# Nanobody mutations against a Terasakiella pusilla phosphopantetheine-binding protein

Target, phosphopantetheine-binding protein: MTKQMTREEVTEFLFSKEWVPGVTLDESSLDKTFSEVGLDSLDLLNVIVEFEDELEIDIDINGEENISTLNNVIDLILRIQADPKIQQVG

Starting nanobody (VHH): QVQLVESGGGLVQAGGSLRLSCAASGFTRPVRLMYWYRQAPGKEREWVAAIHIRLGITEYADSVKGRFTISRDNAKNTVYLQMNSLKPEDTAVYYCYVYQGRDYWGQGTQVTVSA

The site on the target combined a largely hydrophobic helical face (Leu42, Leu45, Asn46, Ile48, Val49), an acidic patch (Glu50, Glu52, Asp53) and a loop running from Glu56 to Asn62. The starting binder met it mainly through CDR1 and CDR2. Numbering is sequential along each chain, not an antibody scheme.

Every structure and every effect on binding described here came from computation, not experiment. Each step mutated the baseline, the best design up to that point.

## 1. p.Leu55Met

Binder Leu55, in CDR2, lay against target Asp60 and made a backbone hydrogen bond to Asn62. With this mutation, predicted binding went up, and the variant became the baseline. Methionine kept those contacts and added target Ile61, probably because its longer, flexible side chain reached further into the hydrophobic surface.

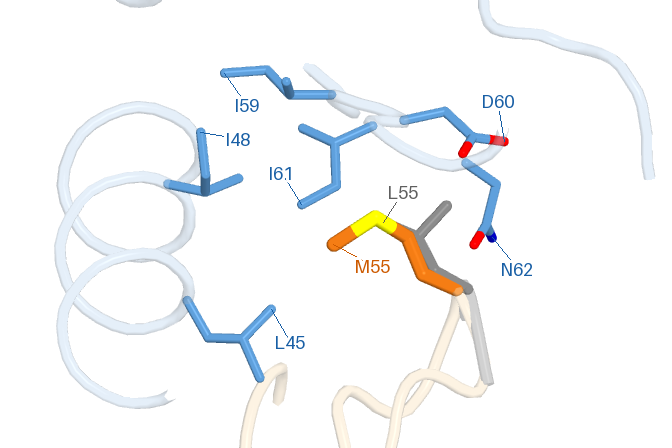
p.Leu55Met near target Asp60, Ile61 and Asn62, with the old side chain gray, the new one orange and target residues blue. The close-ups each come from a single predicted structure, whose polar contacts are dashed; the discussion ignores those that don't recur across predictions.

## 2. p.Leu33Ala + p.His52Phe + p.Tyr99Val

Binder Leu33 (CDR1) covered target Leu45, Asn46 and Val49, His52 (CDR2) hydrogen-bonded to target Glu52, and Tyr99 (CDR3) grazed target Glu50. The variant performed better than the baseline in the prediction, and all three mutations were carried forward.

Phe52 gave up the hydrogen bond and settled on target Leu42, Leu45 and Val49. Ala33 only brushed Val49, while Val99 rested against Glu50. Shrinking residue 33 may have made room for the ring, although the individual contributions were not separated.

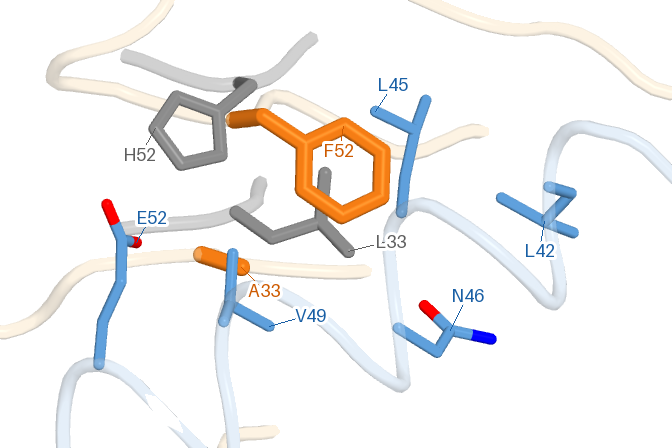
p.His52Phe and p.Leu33Ala beside target Leu42, Leu45, Asn46, Val49 and Glu52.

## 3. p.Val31Ile + p.Arg54Thr

Binder Val31 (CDR1) had no lasting target contact. Arg54 (CDR2) formed salt bridges with target Glu52 and Asp58 and a hydrogen bond to the Ile59 backbone. Judged against the baseline, the pair conferred improved predicted binding, and both were kept.

Ile31 stayed off the interface. Thr54 hydrogen-bonded to target Glu52 and fitted against Asp58 and Asp60, while binder Met55 gained target Ile48. A compact polar residue may have let CDR2 sit more snugly.

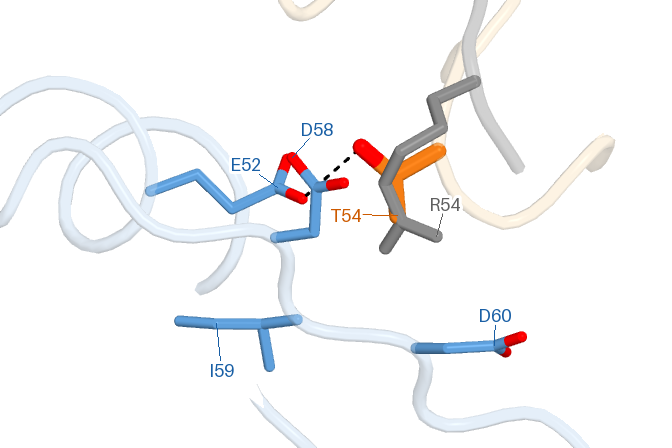
p.Arg54Thr with target Glu52, Asp58, Ile59 and Asp60.

## 4. p.Gln100Thr + p.Arg102Gly

In CDR3, binder Gln100 skimmed target Asp53, and Arg102 had no stable partner. The variant showed essentially no change in predicted affinity, so the baseline stood. Thr100 also skimmed Asp53, and the Gly102 backbone hydrogen-bonded to it. Binder Arg29 traded its salt bridge with target Asp53 for one with Glu56, and Arg32 lost target Val49 and its bridge to Glu52. Gains and losses may have cancelled.

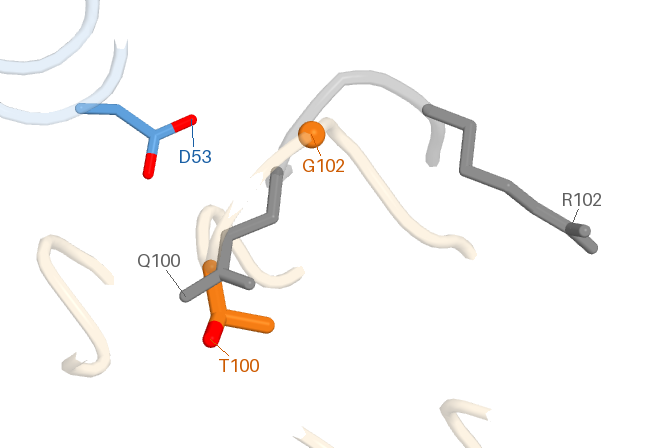
p.Gln100Thr and p.Arg102Gly near target Asp53.

## 5. p.Gly56Asp

Binder Gly56, in CDR2, made no steady target contact. When introduced, the mutation had no clear effect on predicted binding and was not kept. Asp56 made no contact either, which probably explained why this acidic target tolerated the extra negative charge.

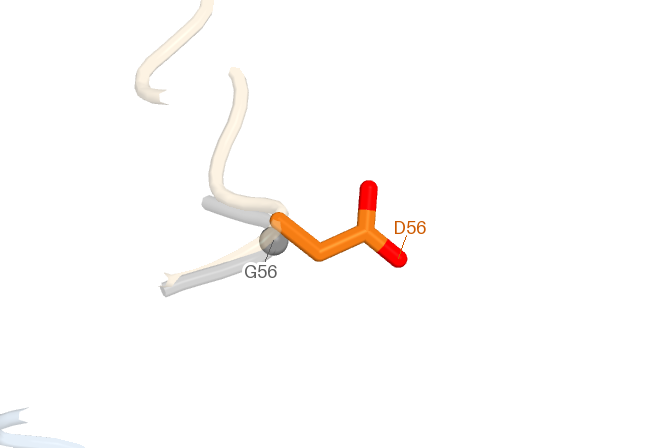
p.Gly56Asp, with no target residue close enough to draw.

## 6. p.Ile53Tyr + p.Gln100Thr + p.Arg102Gly

Binder Ile53 (CDR2) and Arg102 were off the interface, and Gln100 lightly touched target Asp53. The mutations left the binder about equally potent in the model, and the baseline remained. Tyr53 found no partner, and the Gly102 backbone again bonded to target Asp53. The resemblance to step 4 suggested that the tyrosine added little.

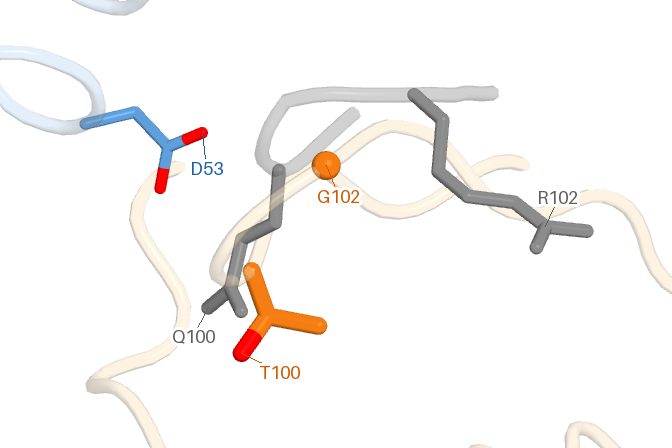
p.Gln100Thr and p.Arg102Gly near target Asp53, with the old binder laid onto the new pose.

## 7. p.Met34Thr + p.Gln100Thr

Binder Met34 (CDR1) had no persistent target contact, while Gln100 grazed target Asp53. With both mutated, predicted binding went down, and the pair was dropped. Neither threonine gained a partner. Binder Arg32 lost target Val49 and the Glu52 salt bridge, but it had also done so without penalty in step 4.

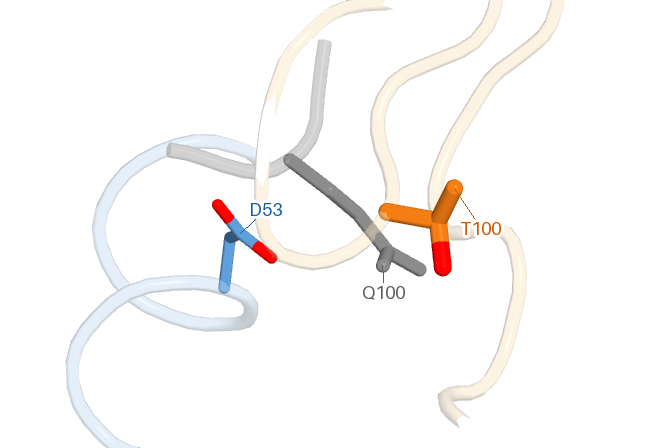
p.Gln100Thr near target Asp53, with the old binder laid onto the new pose.

## 8. p.Ile53Tyr + p.Gln100Thr

Binder Ile53 lacked a target partner, and Gln100 just reached target Asp53. The variant was predicted to perform worse than the baseline and was discarded. Tyr53 stayed unengaged, the binder's Gly101 backbone bonded to target Asp53, and Arg32 lost its bridge to target Glu52. Comparison with step 6 suggested that Gly102 had offset a cost there.

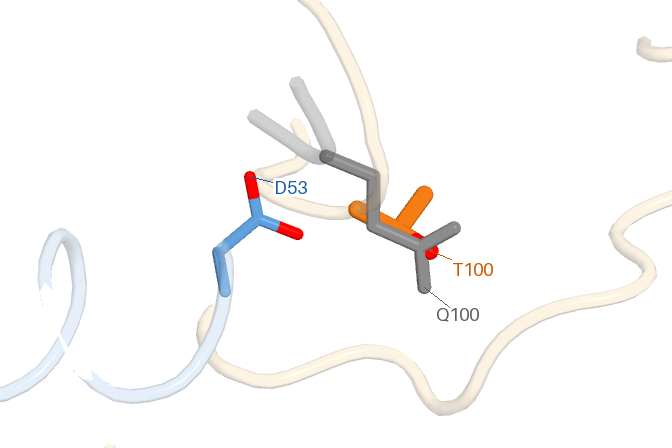
p.Gln100Thr beside target Asp53, with the old binder superposed on the new pose.

## 9. p.Tyr35Leu + p.Gly101Tyr

Binder Tyr35 (CDR1) hydrogen-bonded to target Asn46, and Gly101 (CDR3) lay at the edge of target Asp53. Relative to the baseline, the pair conferred greatly diminished predicted binding and was rejected. The complex could not be modelled reliably, so its contacts were unknown. Leucine cannot make the hydroxyl's hydrogen bond, and a ring at 101 might have crowded the target; either could have been responsible.

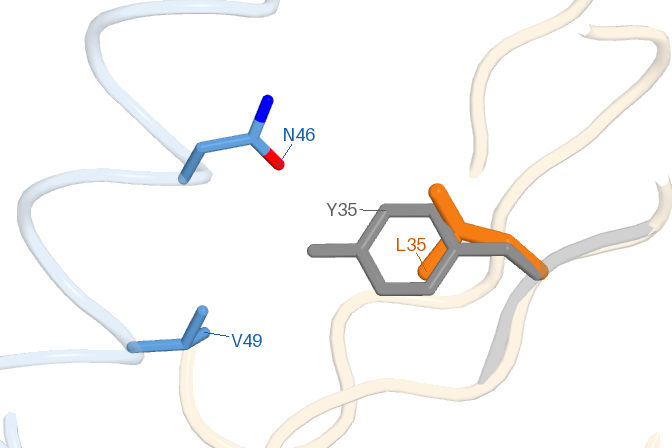
p.Tyr35Leu near target Asn46 and Val49, with the variant laid onto the earlier design's pose.

## 10. p.Arg102Gly

Binder Arg102 had no regular contact with the target. Mutated alone, it gave about the same computed affinity, and the baseline was retained. Gly102 made no contact, although the neighboring Gly101 backbone bonded to target Asp53. An unpaired arginine apparently offered little, even near an acidic surface.

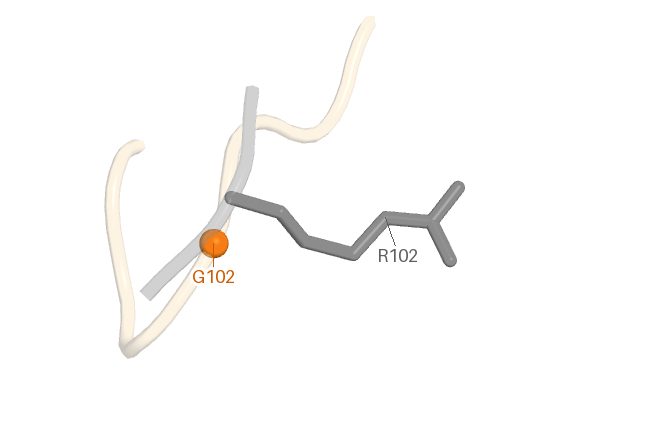
p.Arg102Gly, with no target residue near enough to show.

## 11. p.Gln100Thr

Binder Gln100 made only glancing contact with target Asp53. Introduced alone, the mutation impaired predicted binding and was not adopted. Thr100 touched Asp53 just as lightly. Binder Arg29 and Gly101 gained polar contacts, while Arg32 again lost target Val49 and the Glu52 bridge. This cost could account for steps 7 and 8, but the contacts did not clearly explain it.

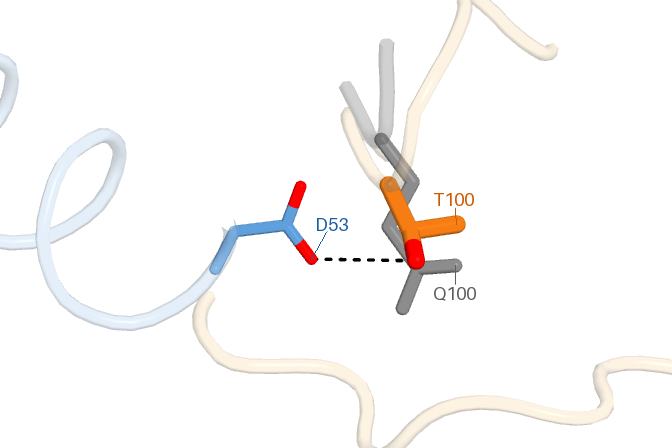
p.Gln100Thr next to target Asp53.

## 12. p.Phe52Leu

Binder Phe52 spanned target Leu42, Leu45 and Val49. The mutation rendered the binder far less potent in the prediction, so Phe52 stayed. Leucine kept Leu45 and Val49 but no longer reached Leu42, and binder Arg32 lost contacts with target Val49, Glu52 and Asp53. Hydrophobicity alone seemed insufficient: the broad ring probably filled the patch and steadied the surrounding interface.

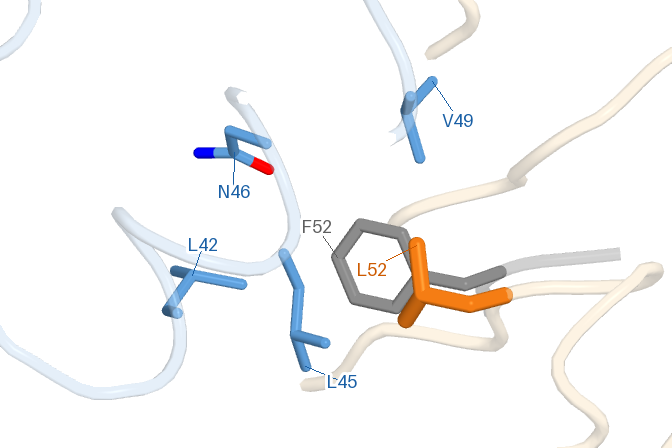
p.Phe52Leu against target Leu42, Leu45, Asn46 and Val49.

## 13. p.Met34Thr

Binder Met34 did not engage the target. With threonine there, predicted binding stayed about level, and the baseline held. Thr34 made no contact. Binder Arg32 lost its salt bridge to target Glu52, suggesting that this bridge alone was not decisive.

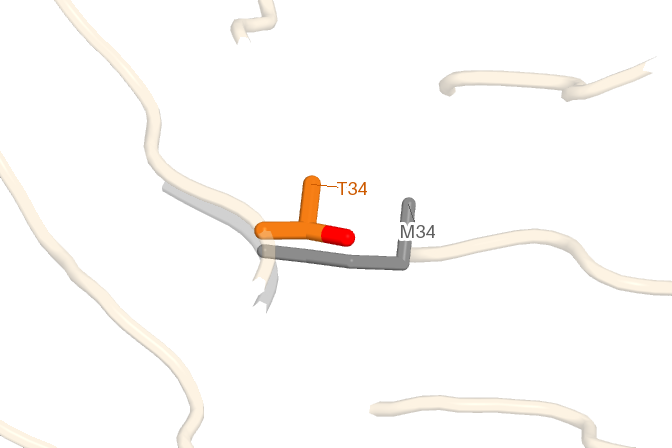
p.Met34Thr, with no target residue within drawing range.

## 14. p.Arg102Gly + p.Asp103Ser

Neither Arg102 nor Asp103, in the binder's CDR3, held a target contact. The variant performed on par with the baseline in the model and was not kept. Both replacements stayed off the interface, and binder Gly101 bonded to target Asp53 as in step 10. These side chains were probably too peripheral to matter.

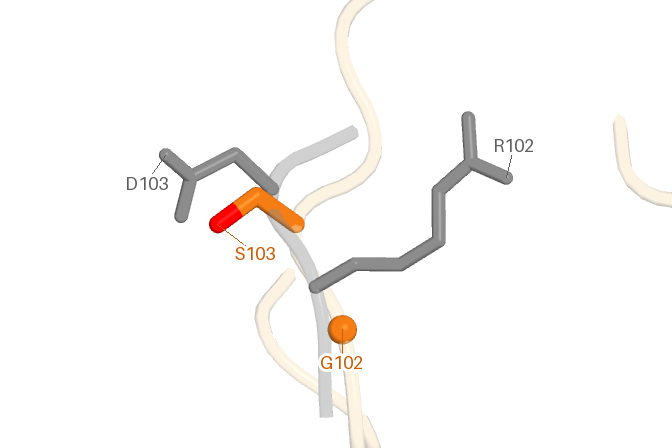
p.Arg102Gly and p.Asp103Ser, with no target residue close enough to draw.

## 15. p.Phe52Leu + p.Met55Leu

Binder Phe52 covered target Leu42, Leu45 and Val49, while Met55 nestled against target Leu45, Ile48 and Ile61. Compared with the baseline, the pair conferred much weaker predicted binding and was dropped. No trustworthy pose emerged. Steps 1 and 12 had each disfavored one of these leucines, so hydrophobic packing likely suffered at both positions.

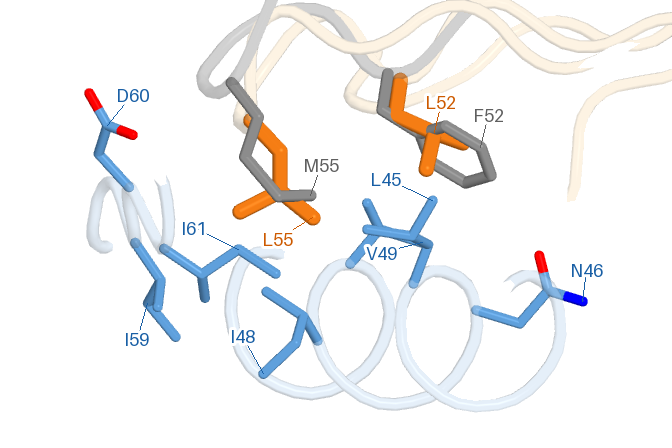
p.Met55Leu and p.Phe52Leu near target Leu45, Ile48, Val49 and Ile61, with the variant laid onto the earlier design's pose.

## 16. p.Thr54Arg

Binder Thr54 hydrogen-bonded to target Glu52 and lay against Asp58 and Asp60. This reversion showed a loss in predicted affinity, so threonine stayed. Arg54 formed a salt bridge with target Asp58 but lost Glu52 and Asp60. The result supported a role for Thr54 in step 3, and suggested that fit outweighed charge here.

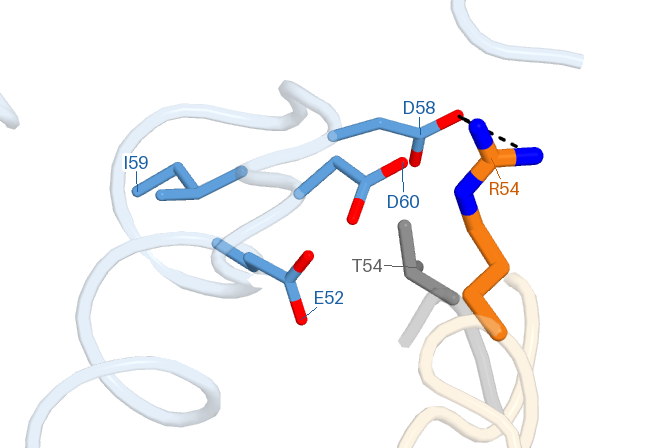
p.Thr54Arg with target Glu52, Asp58, Ile59 and Asp60.

## 17. p.Phe52Tyr + p.Thr54Arg + p.Met55Leu

Binder Phe52 and Met55 covered the target's hydrophobic face, and Thr54 touched target Glu52, Asp58 and Asp60. Introduced together, the mutations impaired predicted binding, and none was kept.

Tyr52 preserved the ring's contacts and added a hydrogen bond to target Asn46. Arg54 bridged to target Glu52 and Asp58, but Leu55 only brushed Leu45, Val49 and Ile59. The two reversions could explain the decline, leaving tyrosine's own effect unresolved.

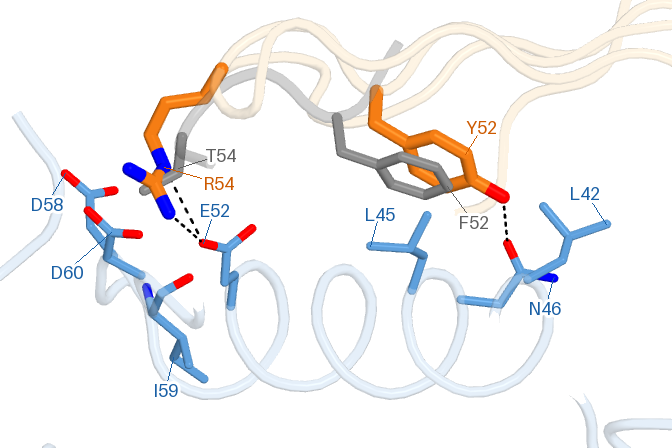
p.Phe52Tyr and p.Thr54Arg among target Leu42, Leu45, Asn46, Glu52, Asp58, Ile59 and Asp60.

## Final design

The best design came from step 3 and carried p.Val31Ile + p.Leu33Ala + p.His52Phe + p.Arg54Thr + p.Leu55Met + p.Tyr99Val. It was predicted to bind far better than the starting nanobody, with a confidently modelled interface.

Final sequence: QVQLVESGGGLVQAGGSLRLSCAASGFTRPIRAMYWYRQAPGKEREWVAAIFITMGITEYADSVKGRFTISRDNAKNTVYLQMNSLKPEDTAVYYCYVVQGRDYWGQGTQVTVSA

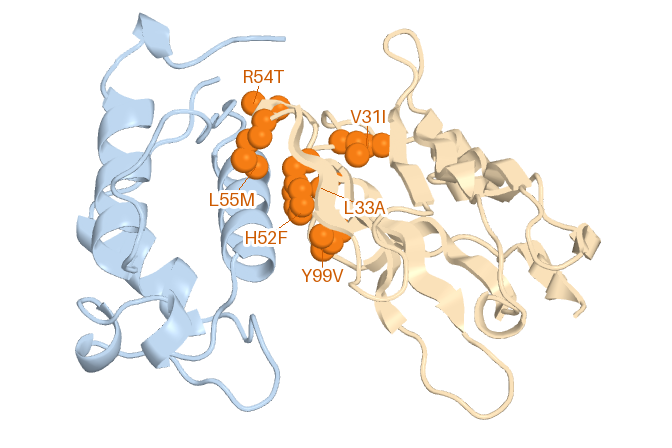
The whole final complex, with the target pale blue, the binder pale orange and side chains that differ from the start as orange spheres.

## What the target wants from a binder

The predictions favored close hydrophobic coverage of the target's helical face. That meant an aromatic ring at binder position 52 over target Leu42, Leu45 and Val49, accompanied by a small Ala33, and methionine at 55 reaching target Leu45, Ile48 and Ile61. Binder Trp47, Ile57 and Glu59 completed this surface but were never varied.

Around it, the favored design placed a compact, hydrogen-bonding threonine at binder position 54 and kept Tyr35 bonded to target Asn46. Binder Arg29 and Arg32, also unvaried, paired with target Asp53 and with Glu52 and Asp58, respectively. Changes at binder positions 34, 56, 102 and 103 offered no predicted gain on their own or in the combinations tried.

The predictions argued against leucine at binder position 52 or 55, arginine at 54 despite its acidic neighbors, threonine at 100 without Gly102, and the combination p.Tyr35Leu + p.Gly101Tyr.